# Redesigning a minibinder for a bacterial heme-binding protein

The target is a bacterial heme-binding protein, or possibly one domain of it.

Target sequence: MISWIKRPLYRRPSMKELTLELALKMIEAAERWARDIAGFPCSIAVVGKSGTVIAVHRMDRAGMATTDIAIEKAWTAVAFKMPTLMGSRWLDPRNLGKLMGDHAMGMIGRGKGRLCFIPGGIPITDEENEVIGAIGCSGVPSGVGDISDTSVSQVGVIALYE

Starting binder sequence: MTVVEILEDFVQEAKEMYPQYAELLAEWAEEMQELIDEYEASGKDSPEDRKELIKAALDIGEEFGVPMVSPDLHEILHN

Co-folded model of the target and the binder:
């Protein structure tokens, strides 16, 4: 007989809309991770389901470009309903033929300068798998185990779980 | 939670998470499940075995573009 194993689960949120309060909760968790675990200052942005900015924090000494890039990563994650890490594998111009073929050039043009497939943007999905917004991070170098812009953003998403 | 349970939760959740990319995620999930099944079949579960499993899972995630980071996995990998 197979016994039921009761596991602690990360429960995705039931809310259908991100509030400013929830966005700030995510950003605070992500900043704590970036400061205490990653050791790098960065910018962190949260956008709603329409791609409109809800909140953005730039940590002291984060590079000036990181704020716009964090916003662009979050926007891209909402627009395509995918992590920008995934987009970097399948939609980056150097890899455009893998997923989209000839449609990739049209996709880049329609972003109007907001399109950013650099890793670090993660959509936020509710318990019914609907995208309710996204978080983006810029300023953390990659290539050190599980430390990256993506890890900072993922910690922010996990802060909404429970 | 064990490292296997954490990874199985990732696989279960991700199969539904991005429906417009279901074919890609199904392929990723299959590779993840093969990794998990092989680990369980080995009978090994030392702290170093768990870290090796996580590193392999992260590599699969990087290949498919699936974020695989959580505080629980980070703690196991570094402690």
């Amino acid at each position: 007989m197979i016994s039921w194993i009761k596991r602690p689960l990360y429960r995705r949120p039931s809310m259908k809309e991100l509030t400013l309060e929830l966005a700030l909760k995510m950003i605070e968790a992500a900043e704590r991770w970036a400061r205490d675990i990653a050791g790098f200052p960065c910018s962190i942005a949260v956008v709603g389901k329409s791609g409109t900015v809800i909140a953005v924090h730039r940590m002291d000494r984060a590079g000036m470009a990181t704020t716009d890039i964090a916003i662009e990563k979050a926007w891209t994650a909402v627009a395509f309903k995918m992590p920008t890490l995934m987009g970097s594998r399948w939609l980056d111009p150097r890899n455009l033929g893998k997923l989209m073929g000839d449609h990739a050039m049209g996709m880049i043009g329609r972003g109007k300068g907001r399109l950013c497939f650099i890793p670090g943007g993660i959509p936020i999905t509710d318990e019914e798998n609907e995208v309710i917004g996204a978080i983006g991070c810029s300023g953390v170098p990659s290539g050190v185990g599980d430390i990256s812009d993506t890890s900072v953003s993922q910690v922010g998403v996990i802060a909404l779980y429970e | 939670m064990t490292v296997v349970e954490i990874l199985e939760d990732f696989v279960q959740e991700a199969k539904e998470m991005y429906p417009q990319y279901a074919e890609l995620l199904a392929e990723w999930a299959e590779e993840m499940q093969e990794l998990i099944d092989e680990y369980e079949a080995s009978g090994k579960d030392s702290p170093e075995d768990r870290k090796e499993l996580i590193k392999a899972a992260l590599d699969i995630g990087e290949e498919f573009g699936v974020p695989m980071v959580s505080p629980d996995l980070h703690e196991i990998l570094h402690n």

Every structure and binding outcome here is computed rather than measured.

## 1. Which way does affinity move with Tyr18 to Ile and His78 to Tyr in the binder?

Prediction: Sharply downward from the starting design, which remains the current lead. There, Tyr18 rests against the target's Pro83 and Pro123, and His78 hydrogen-bonds to target Asp146. The candidate has no reliable docked position, so the new contacts are unknown and either replacement could be responsible.

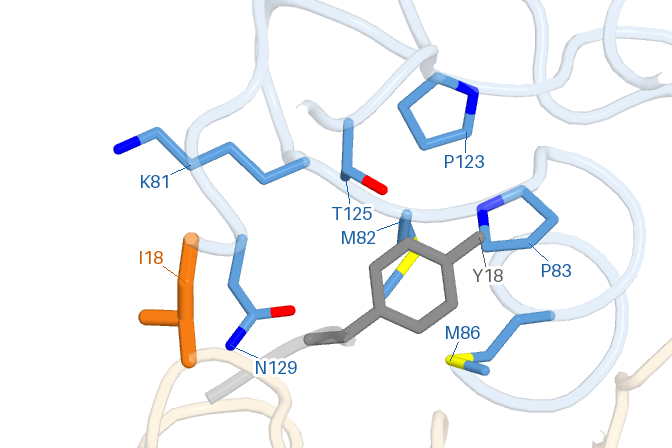
Tyr18 to Ile, overlaid on the earlier pose near target Pro83 and Pro123, with the old side chain gray, the new one orange and target residues blue. The close-ups each come from a single predicted structure, whose polar contacts are dashed; only those that persist from model to model count as bonds in the text.

## 2. Do Glu5 to Asp and Glu62 to Gln do anything to binding?

Prediction: Not really, and the current lead stays. Binder position 5 makes no consistent contact either way. Gln62 keeps the backbone hydrogen bond to target Arg89 and trades the salt bridge for a hydrogen bond, suggesting that a neutral polar partner can suffice.

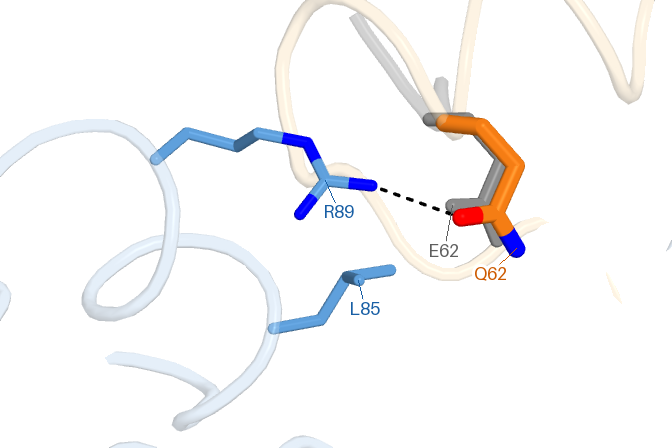
Glu62 to Gln, beside target Leu85 and Arg89.

## 3. Are Glu16 to Lys and Gln20 to Asn bad news for binding?

Prediction: No, binding improves, and this candidate becomes the current lead. Glu16, in the binder's first helix, has a backbone hydrogen bond to target Asn129, which Lys16 only grazes. Asn20, like Gln20, brushes target Lys81. Binder Val69 gains target Gln154, while binder His74 leaves target Trp33 and Ile37. These contacts do not readily explain the gain.

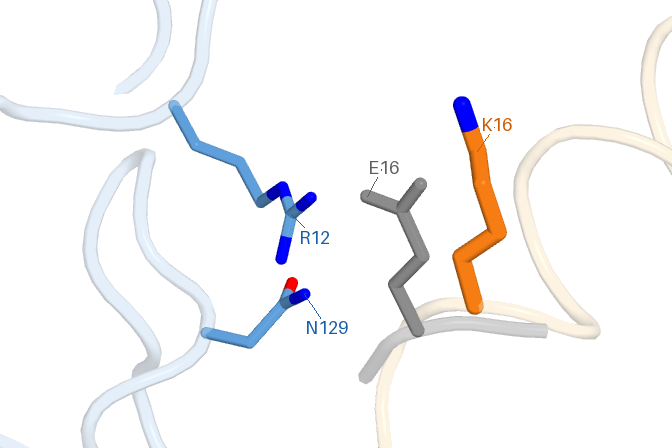
Glu16 to Lys, near target Arg12 and Asn129.

## 4. True or false: with Gly65 to Ala and Pro71 to Leu, the binder falls behind the current lead?

Prediction: True, it binds far less well, and cannot be placed with confidence. In the current lead, loop residue Gly65 shares a backbone hydrogen bond with target Met86, and Pro71 touches target Trp4. Glycine allows unusual backbone angles and proline restricts them, so either replacement may disturb the binder's shape.

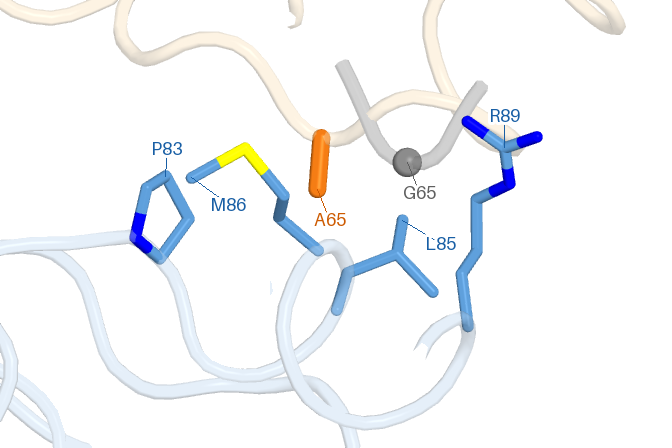
Gly65 to Ala, near target Leu85, Met86 and Arg89.

## 5. Where does affinity go with Glu13 to Asp and Asn20 to Tyr?

Prediction: Downward. Binder Glu13 has no lasting contact in the current lead, whereas Asp13 hydrogen-bonds to the backbone of target Tyr10. Tyr20 leans on target Lys81 and hydrogen-bonds to target Glu130. However, the binder shifts and its Val69 loses target Gln154, so the new bonds may come at the expense of overall fit.

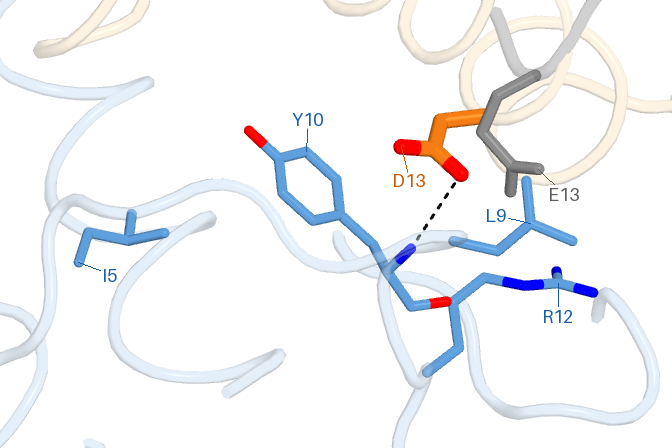
Glu13 to Asp, near target Tyr10 and Arg12.

## 6. Do Lys16 to Met and Glu63 to Gln make any difference?

Prediction: Yes, they weaken binding. Where Lys16 skims target Asn129, Met16 lies against target Arg12 and makes a backbone hydrogen bond to it. Binder position 63 still only brushes target Arg89. Binder Val69 again trades target Gln154 for Asp146, though the cause of the decline is unclear.

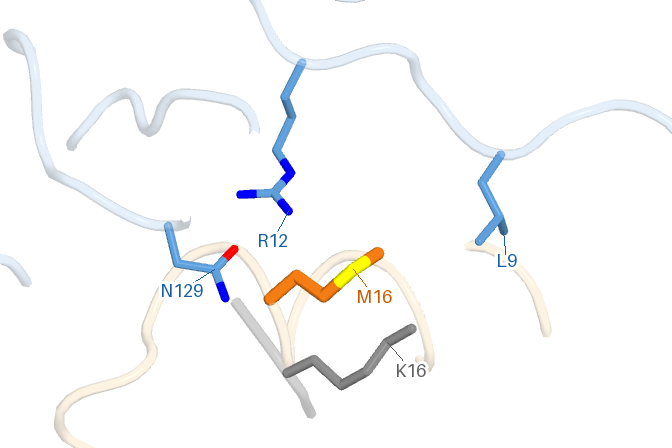
Lys16 to Met, near target Arg12 and Asn129.

## 7. Do Glu62 to Asp and Pro67 to His spell trouble?

Prediction: Yes, binding suffers badly. Asp62 preserves the bonds to target Arg89. His67 keeps proline's contacts with target Pro83, Ile122 and Thr150 and adds a hydrogen bond to target Gln154. Yet the binder moves, and its Tyr18 loses target Pro123. Proline's compact, rigid ring may matter more to this loop than an extra bond.

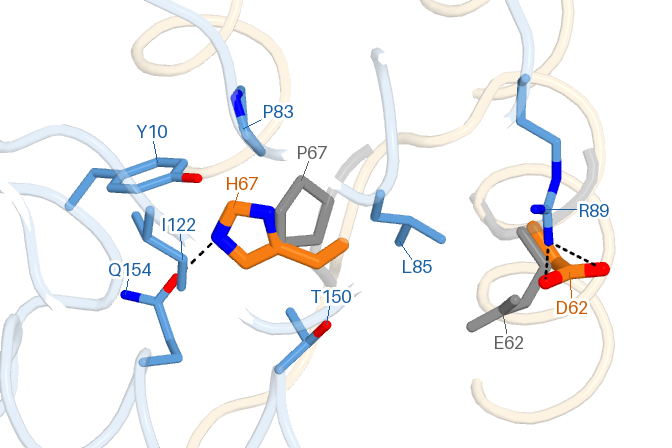
Pro67 to His and Glu62 to Asp, with target Pro83, Arg89, Ile122 and Gln154.

## 8. True or false: Glu63 to Arg and Pro67 to Asn leave binding weaker than in the current lead?

Prediction: True, and by a wide margin. Arg63, like Glu63, hardly reaches target Arg89. Asn67 keeps target Thr150 and gains a backbone hydrogen bond to target Tyr10, but gives up Pro83 and Ile122. The binder shifts, and its Tyr18 again loses target Pro123. That a second polar replacement fares poorly suggests this nonpolar patch suits proline.

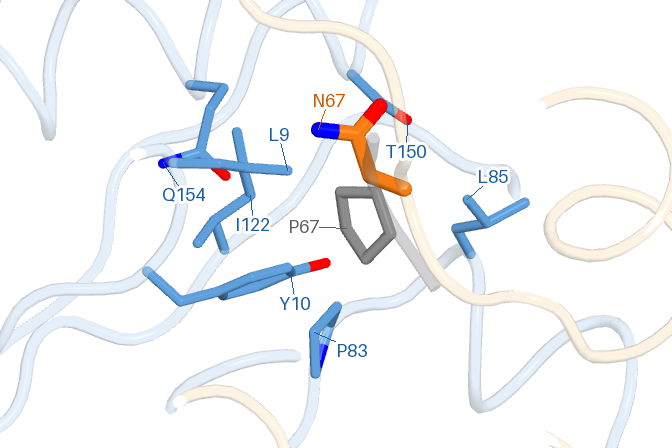
Pro67 to Asn, among target Tyr10, Pro83, Ile122 and Thr150.

## 9. Which way does affinity move with Phe10 to Ile and Val69 to Ile?

Prediction: Downward. Binder Ile10 reaches target Tyr10, where Phe10 has no stable contact. Ile69 keeps valine's contact with target Ser151 but exchanges Gln154 for Asp146. Binder Lys16 also comes near target Arg12. That meeting of positive charges may hurt, as may extra bulk in the loop.

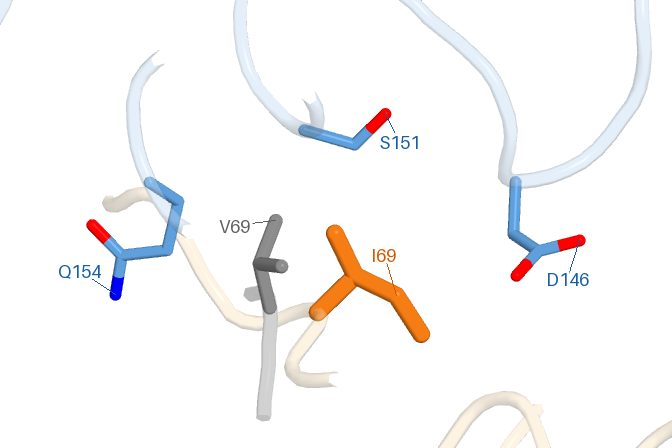
Val69 to Ile, near target Asp146, Ser151 and Gln154.

## 10. Do Met17 to Glu and Phe64 to Tyr affect binding at all?

Prediction: Yes, they weaken it. Glu17 keeps methionine's contact with target Arg12 and adds a salt bridge, while Tyr64 retains the backbone hydrogen bond to target Trp90. Binder Pro19, Leu24 and Val69 lose target Asn129, Met86 and Gln154, respectively. The salt bridge apparently cannot offset the other changes.

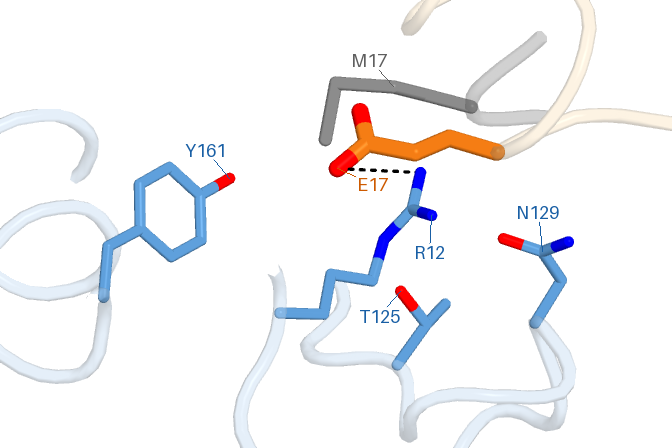
Met17 to Glu, near target Arg12 and Thr125.

## 11. Are Met17 to Ala and Val66 to Arg bad news for binding?

Prediction: Yes, binding suffers. Ala17 gives up methionine's contact with target Arg12 and just grazes target Thr125. Binder Val66 lightly touches target Leu85 and Met86, and Arg66 only Leu85. Shortening one side chain or putting a charge beside nonpolar residues could each explain the loss.

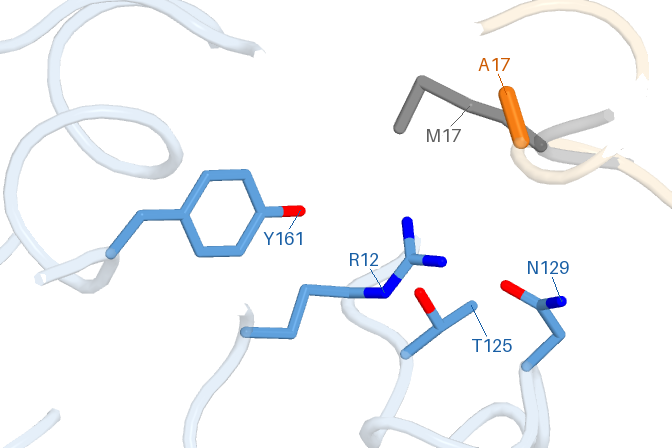
Met17 to Ala, near target Arg12 and Thr125.

## 12. True or false: with Pro71 to Arg and His74 to Arg, the binder no longer matches the current lead?

Prediction: True, it binds far less well, with no dependable placement. In the current lead's last helix, Pro71 touches target Trp4 and His74 hydrogen-bonds to target Asp146. Arginine could in principle pair with that aspartate, but two long, charged side chains may be too much here.

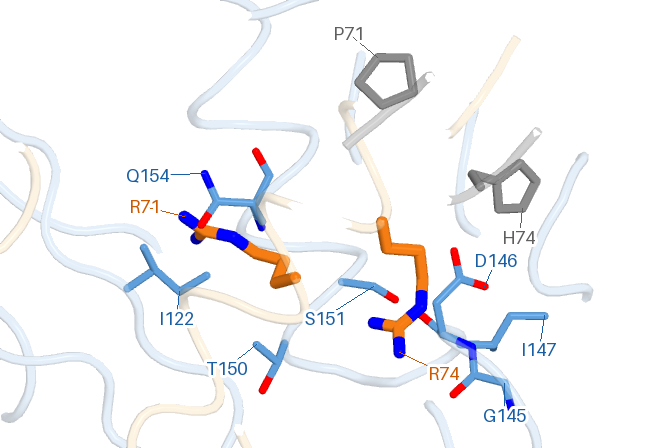
Pro71 to Arg and His74 to Arg, overlaid on the earlier pose near target Asp146, Thr150 and Gln154.

## 13. Where does affinity go with Pro19 to Lys and Glu75 to Asp?

Prediction: Steeply downward, and the docking becomes uncertain. In the current lead, Pro19 sits against target Asn129 and Glu75 brushes target Met1. These modest contacts explain little, though proline may brace the loop carrying binder Tyr18 and Tyr21.

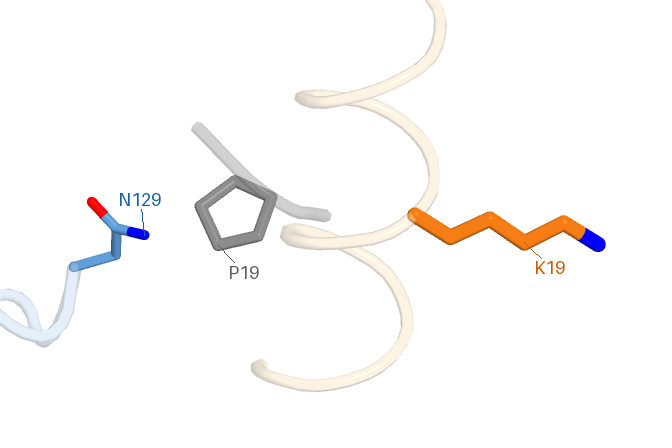
Pro19 to Lys, overlaid on the earlier pose beside target Asn129.

## 14. Do Phe10 to Val and Tyr18 to Glu change binding?

Prediction: Yes, they weaken it greatly. Binder position 10 has no regular target contact either way, although shrinking it could affect the fold. Tyr18 covers target Pro83, Met86 and Pro123, whereas Glu18 only skims Lys81 and Asn129, and the binder shifts. Together with the Ile18 candidate, this suggests the patch favors a broad aromatic ring.

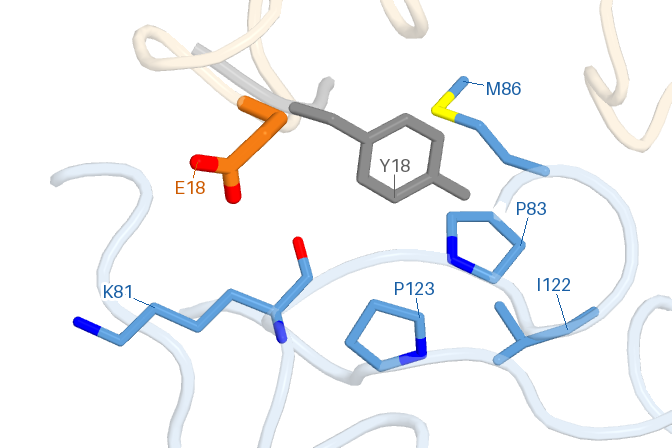
Tyr18 to Glu, near target Lys81, Pro83, Met86 and Pro123.

## 15. Do Met17 to Gln and Glu63 to Lys spell trouble?

Prediction: No, binding rises, and this candidate becomes the current lead. Gln17 trades methionine's hold on target Arg12 for light contact with Arg12, Thr125 and Asn129. Lys63 still just brushes target Arg89.

The binder settles into a different position. Its Met1 forms a backbone hydrogen bond with target Ile5 and touches Leu9, and its Ile6 also meets Ile5. Binder Val69 leaves target Ser151 and now sits among Ile122, Val157 and Tyr161. The gain plausibly comes from this new fit, though neither replacement can be credited alone.

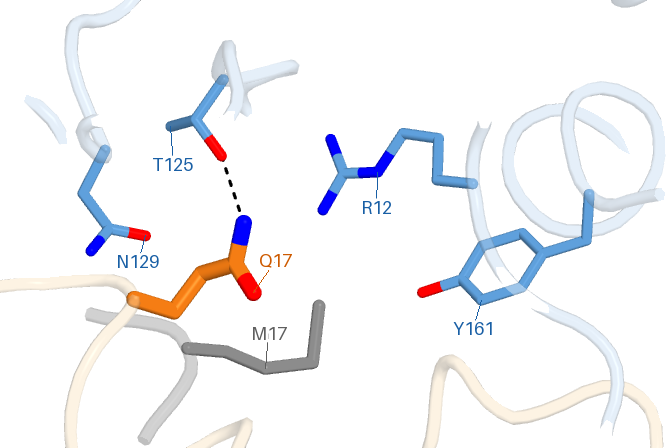
Met17 to Gln, near target Arg12, Thr125 and Asn129.

## 16. True or false: with Glu62 to Asp and Val69 to Leu, the binder falls behind the current lead?

Prediction: True, far behind. Asp62 keeps the bonds to target Arg89, but Leu69 lies against target Asp146 and Ser151, away from valine's hydrophobic site. The binder moves, its Met1 and Ile6 lose their links to target Ile5, and its Asp9 loses a salt bridge to target Arg11. Leucine may be too large for valine's place.

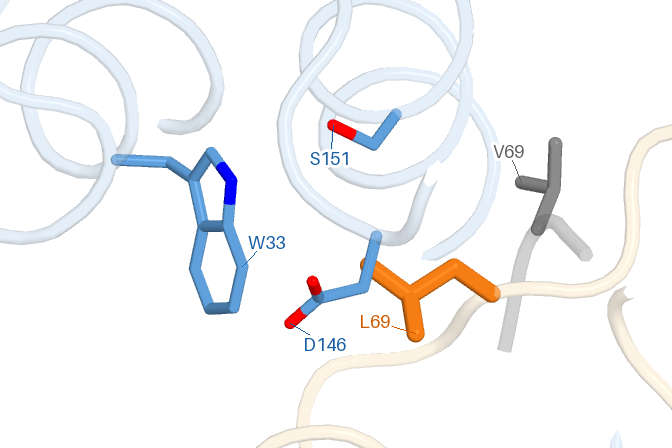
Val69 to Leu, with the old binder overlaid on the new pose near target Trp33, Asp146 and Ser151.

## 17. Which way does affinity move with Leu24 to Ile and Met68 to Ile?

Prediction: Sharply downward. Ile24, in the binder's second helix, keeps target Met86 and adds Trp90. Ile68 loses Met68's backbone hydrogen bond to target Gln154. The binder shifts, again losing its links to target Ile5 and Arg11. Isoleucine branches close to the backbone, which may distort either the helix or the loop.

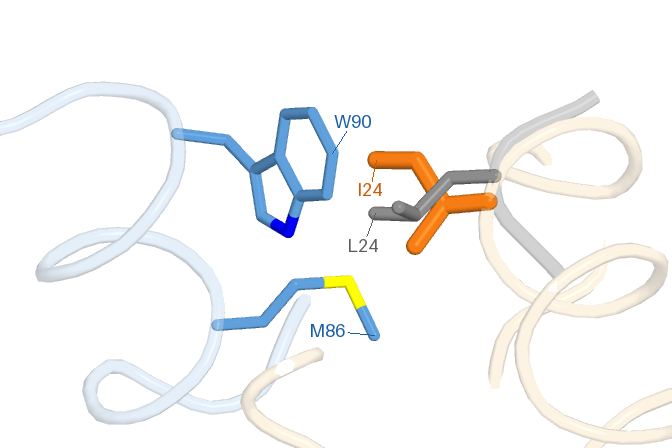
Leu24 to Ile, beside target Met86 and Trp90.

## 18. Do Glu62 to Asp and His74 to Phe do anything to binding?

Prediction: Not really, and the current lead stays. Asp62 again holds target Arg89. Phe74 keeps histidine's contacts with target Trp33 and Ile158 and adds Val155, so either ring seems to suit this hydrophobic surface. Asp62 being tolerated here hints that its partner replacements caused the losses in candidates 7 and 16.

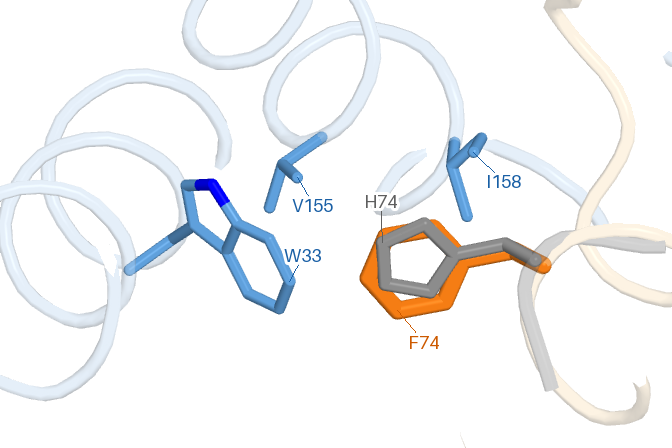
His74 to Phe, against target Trp33, Val155 and Ile158.

## The best design

Candidate 15 is the best overall and is predicted to bind far better than the starting design, with a confidently modelled interface. It carries Glu16 to Lys, Met17 to Gln, Gln20 to Asn and Glu63 to Lys.

Final binder sequence: MTVVEILEDFVQEAKKQYPNYAELLAEWAEEMQELIDEYEASGKDSPEDRKELIKAALDIGEKFGVPMVSPDLHEILHN

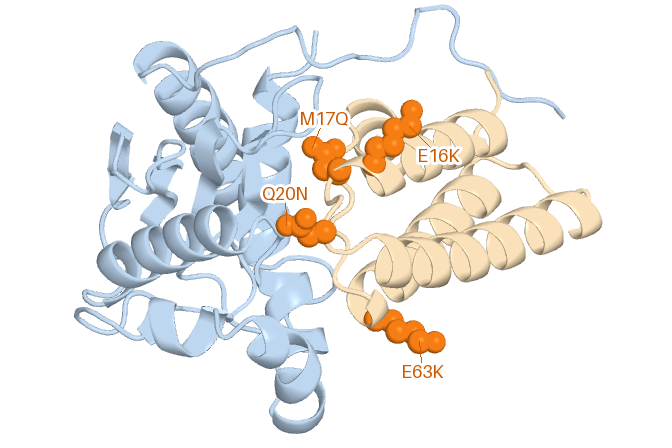
The final complex, with the target pale blue, the binder pale orange and side chains that differ from the start as orange spheres.

## What this target wants from a binder

Because every candidate pairs two replacements, preferences at single positions are inferences. The predictions favor an aromatic ring at binder position 18, over target Pro83, Met86 and Pro123, with binder Tyr21 and Leu24 also covering Met86. They favor keeping the binder's loop intact: Gly65 and Met68 for backbone hydrogen bonds to target Met86 and Gln154, rigid Pro67 against Pro83 and Ile122, and compact Val69 against Ile122, Val157 and Tyr161. Just beyond it, binder Pro71 rests on target Tyr10, Ile158 and Tyr161.

Binder position 62 accepts Glu, Asp or Gln opposite target Arg89, and position 74 accepts His or Phe against target Trp33 and Ile158. The target's N-terminal stretch meets nonpolar binder Met1 and Ile6, while its Arg11 pairs with binder Asp9 and its Arg7 with binder Asp72 and Glu75.

The predictions disfavor replacing the binder's Tyr18, Gly65 or prolines 19, 67 and 71, enlarging Val69, and adding a hydrogen bond or salt bridge at the cost of overall fit. The modelled gains come from polar replacements at the edge of the interface that leave its central residues in place.